Client: How does a binder cover a greasy patch while satisfying the charges and backbone groups around it? My target is a DNA-binding NarL/FixJ family response regulator from Thermodesulfobacteriota: MVVLLCSTDDAVRKKWTAALGNGYRIESAGSYTQSLQALRALPVDLLLVHRSMVDDAQLRELCGFRPGLKVFVLSDRPDDRDGVVCLRAGCVGYANTYASSPRLRTAVELVLSGLAWVGKSLMQHLLENVALPPAAAERQGAANQAIKDLTPREKEIAQLIAEGLANSGIAARLGISERTVKAHLGAIYSKTGVGNRLALALRVNGGG

My starting design is an 80-residue minibinder: MSVEELEKVAKKYLEKWEREMAKVKSYEELVRKVREIAKEFGKEIEDVDENDKDAYTVMQEYFIMMMDVIRKAKERLEKQ

Predicted structure:
Amino acid sequence: MVVLLCSTDDAVRKKWTAALGNGYRIESAGSYTQSLQALRALPVDLLLVHRSMVDDAQLRELCGFRPGLKVFVLSDRPDDRDGVVCLRAGCVGYANTYASSPRLRTAVELVLSGLAWVGKSLMQHLLENVALPPAAAERQGAANQAIKDLTPREKEIAQLIAEGLANSGIAARLGISERTVKAHLGAIYSKTGVGNRLALALRVNGGG
Amino acid sequence: MSVEELEKVAKKYLEKWEREMAKVKSYEELVRKVREIAKEFGKEIEDVDENDKDAYTVMQEYFIMMMDVIRKAKERLEKQ
Repeated sequence: MVVLLCSTDDAVRKKWTAALGNGYRIESAGSYTQSLQALRALPVDLLLVHRSMVDDAQLRELCGFRPGLKVFVLSDRPDDRDGVVCLRAGCVGYANTYASSPRLRTAVELVLSGLAWVGKSLMQHLLENVALPPAAAERQGAANQAIKDLTPREKEIAQLIAEGLANSGIAARLGISERTVKAHLGAIYSKTGVGNRLALALRVNGGG
Repeated sequence: MSVEELEKVAKKYLEKWEREMAKVKSYEELVRKVREIAKEFGKEIEDVDENDKDAYTVMQEYFIMMMDVIRKAKERLEKQ
């Protein structure tokens, strides 16, 4: 597992390196440009990005950089509204830059397993965000296009994910194996630029 | 709270959620009710250890189901 640490602040990158310890190949980038260069040169599995280093458009570019890349955002002052923006961009996690070593290690393990790392407060804000009336024209952008580009089978699975079915339930509903469901999910995640079930569900349900 | 206790609380709140969302008559009422019930649920799960992978998984699954219920309520309101 290759983890890329992206921050203009050397002390932040050193803190994250120390927190993650021996379980990963750790690489660093001190700027957005260096981050892109590293992503092109290395098989990065997980990118930890300092929120202050990127704007919303750059974050979307990172999240869509290549199939299988997971992007975890860390903010000096986490804010639930910003967390929703980051998750809608396709990020797998949103946390405090200065999370404790055990907490950061747990978060990284969970996001690499396919979960999203989202605090309870942010989860509540996601529900509120889904309830808001959408600006329908704005929601026909890149996110809607990615969903439209799914195969018919992939769309069925994405819809069942958005309904909250576990992989076994999807397998039963569609008459296929759980292994086949997981393979389709991998393809869906690659095509949509989201790295986890929560972000996928947010894309499908978050027309609100 | 144990994972089993979390599942019971989450199922109770999902059922309440479904009943209440079926009754809403406007977007304003939908948003208000979502805030109210989400806050109540948040208090009930306050003691859940966010570092417990199994508990975190259950919590995320139920939030996804709640989002789906909201989406269906919105679609119903848009058809009126």

Consultant: It lays its third helix across the target's nonpolar M123, L127, V130 and L198, while its second helix and a loop meet the charged E128, K120 and R103. All structures and binding changes here are computed, not measured.

Client: Is the R35Q, D68N variant worth synthesizing for tighter binding?

Consultant: Probably not; predicted binding looks unchanged. On the binder's second helix, Q35 lets go of target E128. On the third, N68 keeps target E163 and adds A162. The starting design remains the current lead.

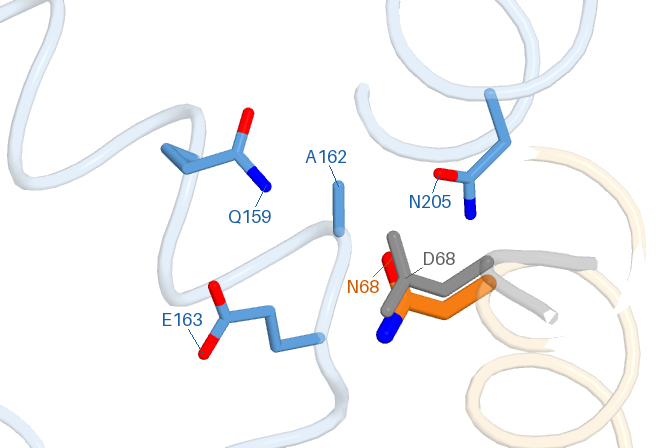
D68N near target A162 and E163, with the old side chain gray, the new one orange and target residues blue. Here and below, any dashes link polar atoms that lie close in one sampled model; the description keeps to bonds found in a majority of the models.

Client: Is W17F with N51S an upgrade?

Consultant: No, it's a predicted sideways move. F17, on the first helix, still meets target L127, and loop residue S51 still meets T106, so smaller side chains seem to suffice.

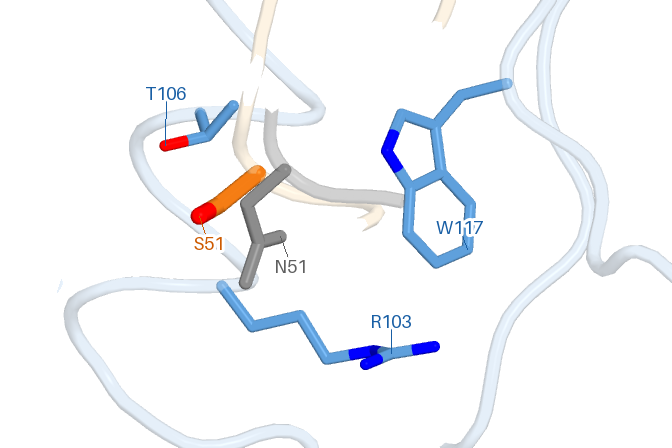
N51S beside target R103, T106 and W117.

Client: Does the T57S, Q60E, M67H variant outperform the current lead?

Consultant: No, it's expected to underperform. Binder S57 stays marginal, and E60 keeps the hydrogen bond to target A116's backbone but loses L198. H67 loses target L127 and N205. A polar ring may suit this surface less than flexible methionine, though no mutation is isolated.

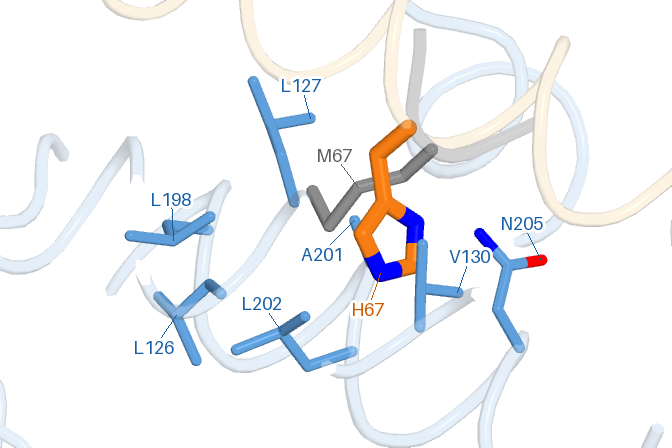
M67H among target L127, V130, L202 and N205.

Client: Is M66R with D68R worth making?

Consultant: No, it's predicted to bind worse. These third-helix positions keep their respective target partners, L127 and E163, so the contacts don't explain it. Placing a charge against leucine is one possible cost.

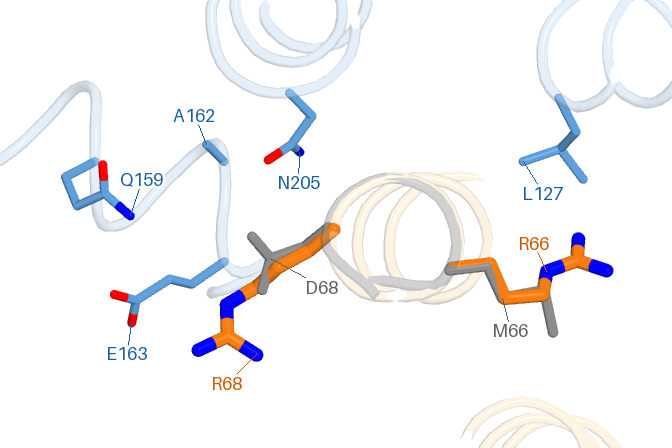
M66R and D68R with target L127 and E163.

Client: Is E50L with I70V an upgrade?

Consultant: No, it's a predicted downgrade. In the binder's loop, L50 gives up a salt bridge to target R103 and a hydrogen bond to K120's backbone. On the third helix, the shorter V70 no longer reaches target L127. Either change could be responsible.

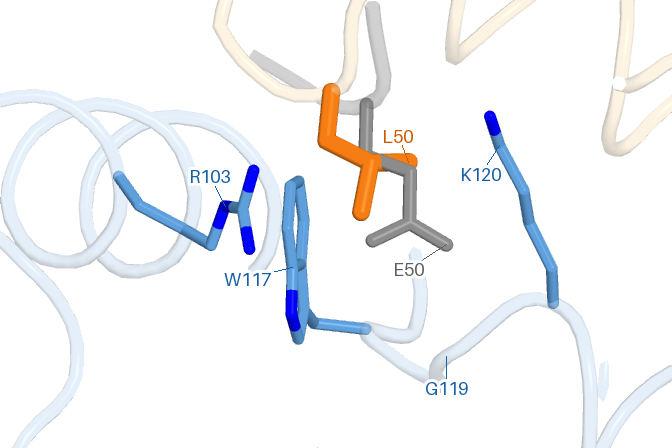
E50L near target R103, W117 and K120.

Client: Does F63Y with D68Y outperform the current lead?

Consultant: Yes, by a large predicted margin, and it becomes the current lead. Binder Y63 stays against target M123 and L127, while Y68 covers A162 as well as E163. Binder R71 shifts its hydrogen bond from target N205 to Q159. Replacing an acid beside E163 with a broad ring may help, but the tyrosines can't be credited separately.

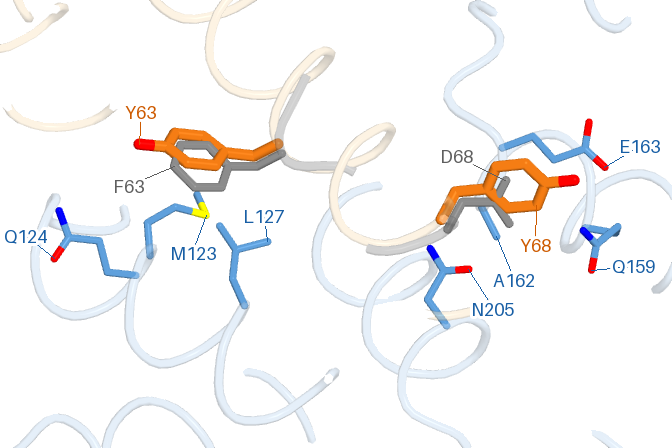
F63Y and D68Y with target M123, L127, A162 and E163.

Client: Is Y63L with I70V worth synthesizing?

Consultant: No, predicted binding is far worse. Binder L63 keeps target M123 and L127 and even adds L198, but V70 again loses L127, and binder R35 loses a salt bridge to E128. Both mutations shrink side chains, perhaps loosening the fit around L127.

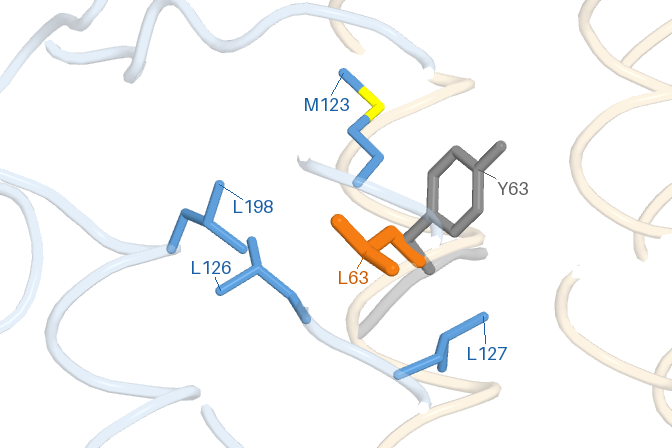
Y63L beside target M123, L127 and L198.

Client: Is the R35K, M65K, K74R variant an upgrade?

Consultant: Yes, it's a predicted upgrade, and all three mutations carry forward. Binder K35 touches target E128 without the salt bridge. On the third helix, K65 gains a hydrogen bond to target G164's backbone, and R74 bonds to the backbone of V130 and N205 instead of V130 and L132. Long hydrogen-bond donors plausibly suit these exposed carbonyls.

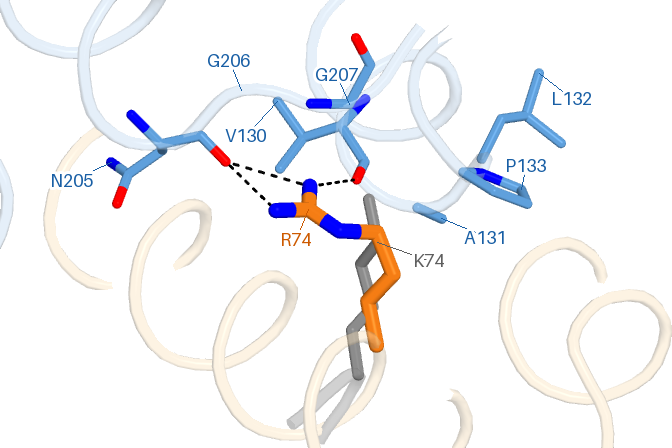
K74R near target V130, L132 and N205.

Client: Does E46L with Y56R outperform this new lead?

Consultant: No, they're modelled to perform alike, so the lead stays. Loop position 46 only grazes target K120 either way. On the third helix, R56 trades target L110 and L115 for W117, possibly an even exchange.

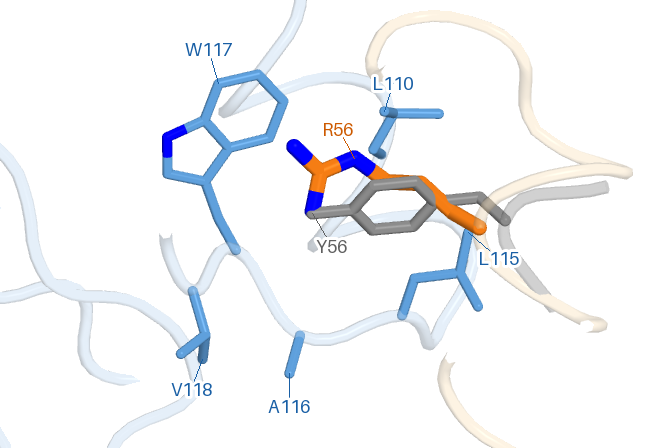
Y56R among target L110, L115 and W117.

Client: Is the W17F, K43E, E61Q variant worth making?

Consultant: Probably not; computed binding looks unchanged. Binder F17 settles against target L127, but position 43 has no lasting partner, and Q61, like the glutamate, merely brushes the target loop around G164.

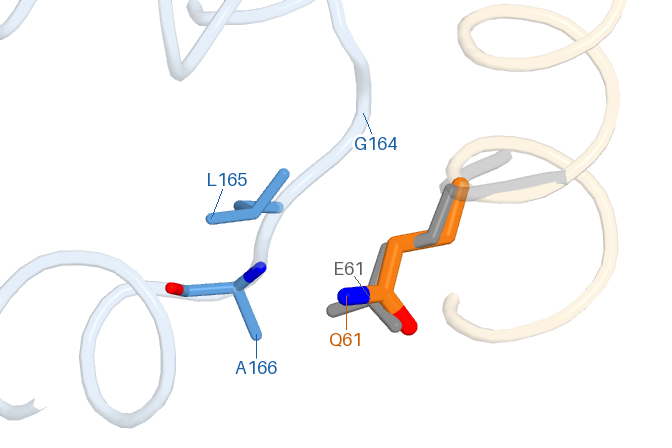
E61Q beside target G164, L165 and A166.

Client: Is the M66E, M67A, R71Y variant an upgrade?

Consultant: No, it's a large predicted downgrade. Binder M67 fills the space among target L127, V130, L198 and L202, which alanine can hardly reach. E66 brings a charge against L127, and Y71 loses the hydrogen bond to target Q159. All three could contribute.

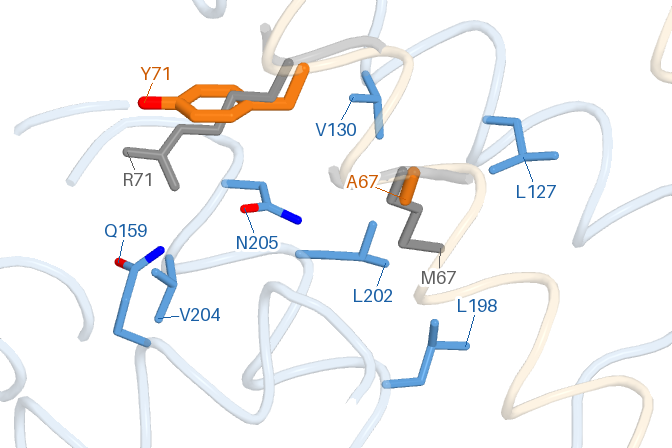
M67A and R71Y with target L127, V130, Q159 and L202.

Client: Does the V34M, K35Y, I64E variant outperform the current lead?

Consultant: No, it's predicted to underperform badly. Binder M34 keeps its partners, and Y35 gains a hydrogen bond to target E128. E64 forms a salt bridge with target R197 but abandons A162, G164, L198 and A201. The ion pair probably can't repay that lost nonpolar contact.

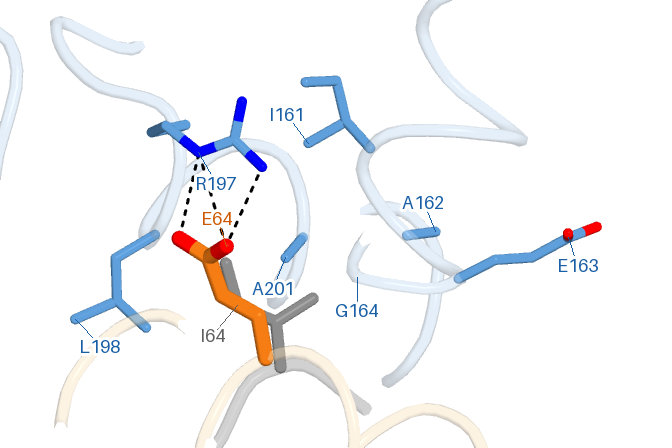
I64E among target A162, R197, L198 and A201.

Client: Is N51S with E78A worth synthesizing?

Consultant: Probably not; expected binding is about the same. Binder S51 loses the hydrogen bond to target T106, suggesting that bond matters little. E78, near the third helix's end, only skims target P133 and P134, so alanine has little to lose.

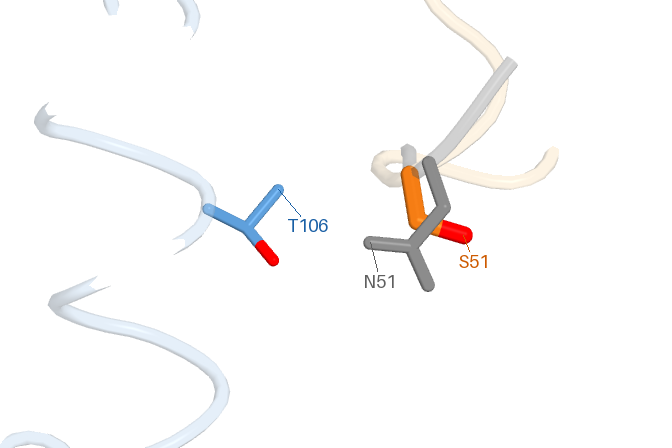
N51S beside target T106.

Client: Is the I64M, I70R, R71E variant an upgrade?

Consultant: No, it's a computed downgrade. Binder M64 gains target I161 but loses A162 and A201, and E71 loses the Q159 bond. R70 hydrogen-bonds to the backbone of target L126, L127 and N129, but sacrifices nonpolar contact with L127 and A131. Those bonds may not cover the cost of taking a charge out of water.

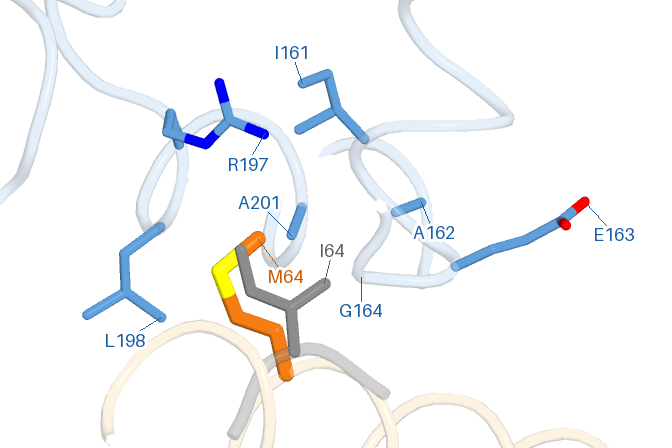
I64M among target I161, A162, L198 and A201.

Client: Does Q60F with R74K outperform the current lead?

Consultant: No, it falls far short in the predictions. Binder F60 touches more of the target, including M123 and L198, but can't hydrogen-bond to A116's backbone. K74 returns to its earlier backbone partners. Since lysine served in previous leads, I suspect F60, though it isn't tested alone.

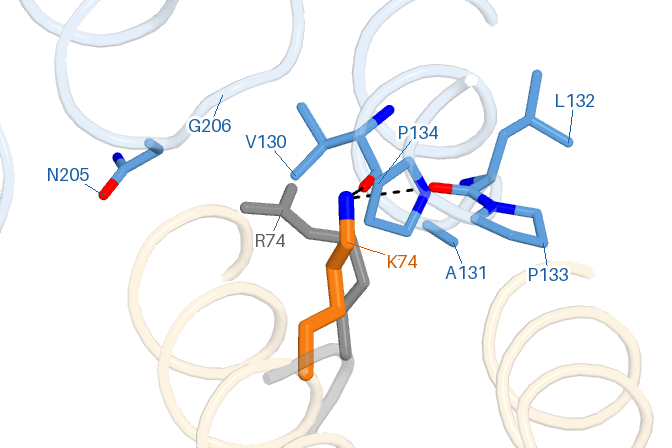
R74K near target V130, L132 and N205.

Client: Which design is best overall?

Consultant: The one carrying R35K, F63Y, M65K, D68Y and K74R, with a confidently modelled interface and predicted binding far better than the start: MSVEELEKVAKKYLEKWEREMAKVKSYEELVRKVKEIAKEFGKEIEDVDENDKDAYTVMQEYYIKMMYVIRKARERLEKQ

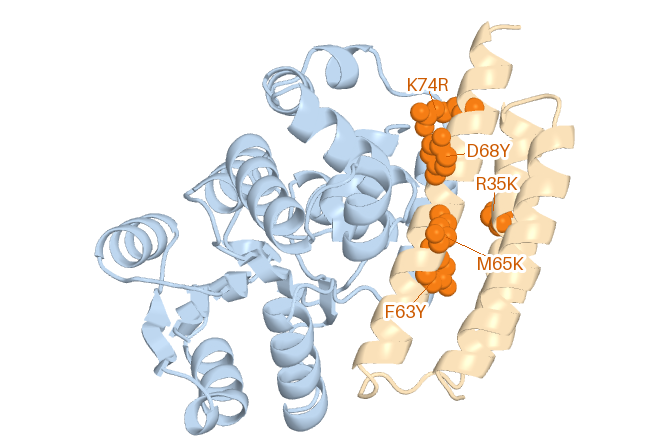
The final complex, with the target pale blue, the binder pale orange and side chains that differ from the start as orange spheres.

Client: So what does this target want from a binder?

Consultant: The predictions favor a third helix with a well-filled nonpolar face: I64 against target A162, L198 and A201, and M67 and I70 against L127 and V130. They favor tyrosines at binder positions 63 and 68, judged as a pair.

Around that core, they favor hydrogen-bond donors aimed at the target's backbone: Q60 to A116, K65 to G164, and R74 to V130 and N205. Binder R71 pairs with target Q159, and acidic E50 with R103. Binder positions 17, 43, 46, 51, 56, 61 and 78 tolerate the mutations tried.

Because mutations come in groups, each position's role is an inference. Still, the predictions argue against shrinking the core side chains, putting charges on the nonpolar face, or trading the polar anchors at 50 and 60 for greasy contact.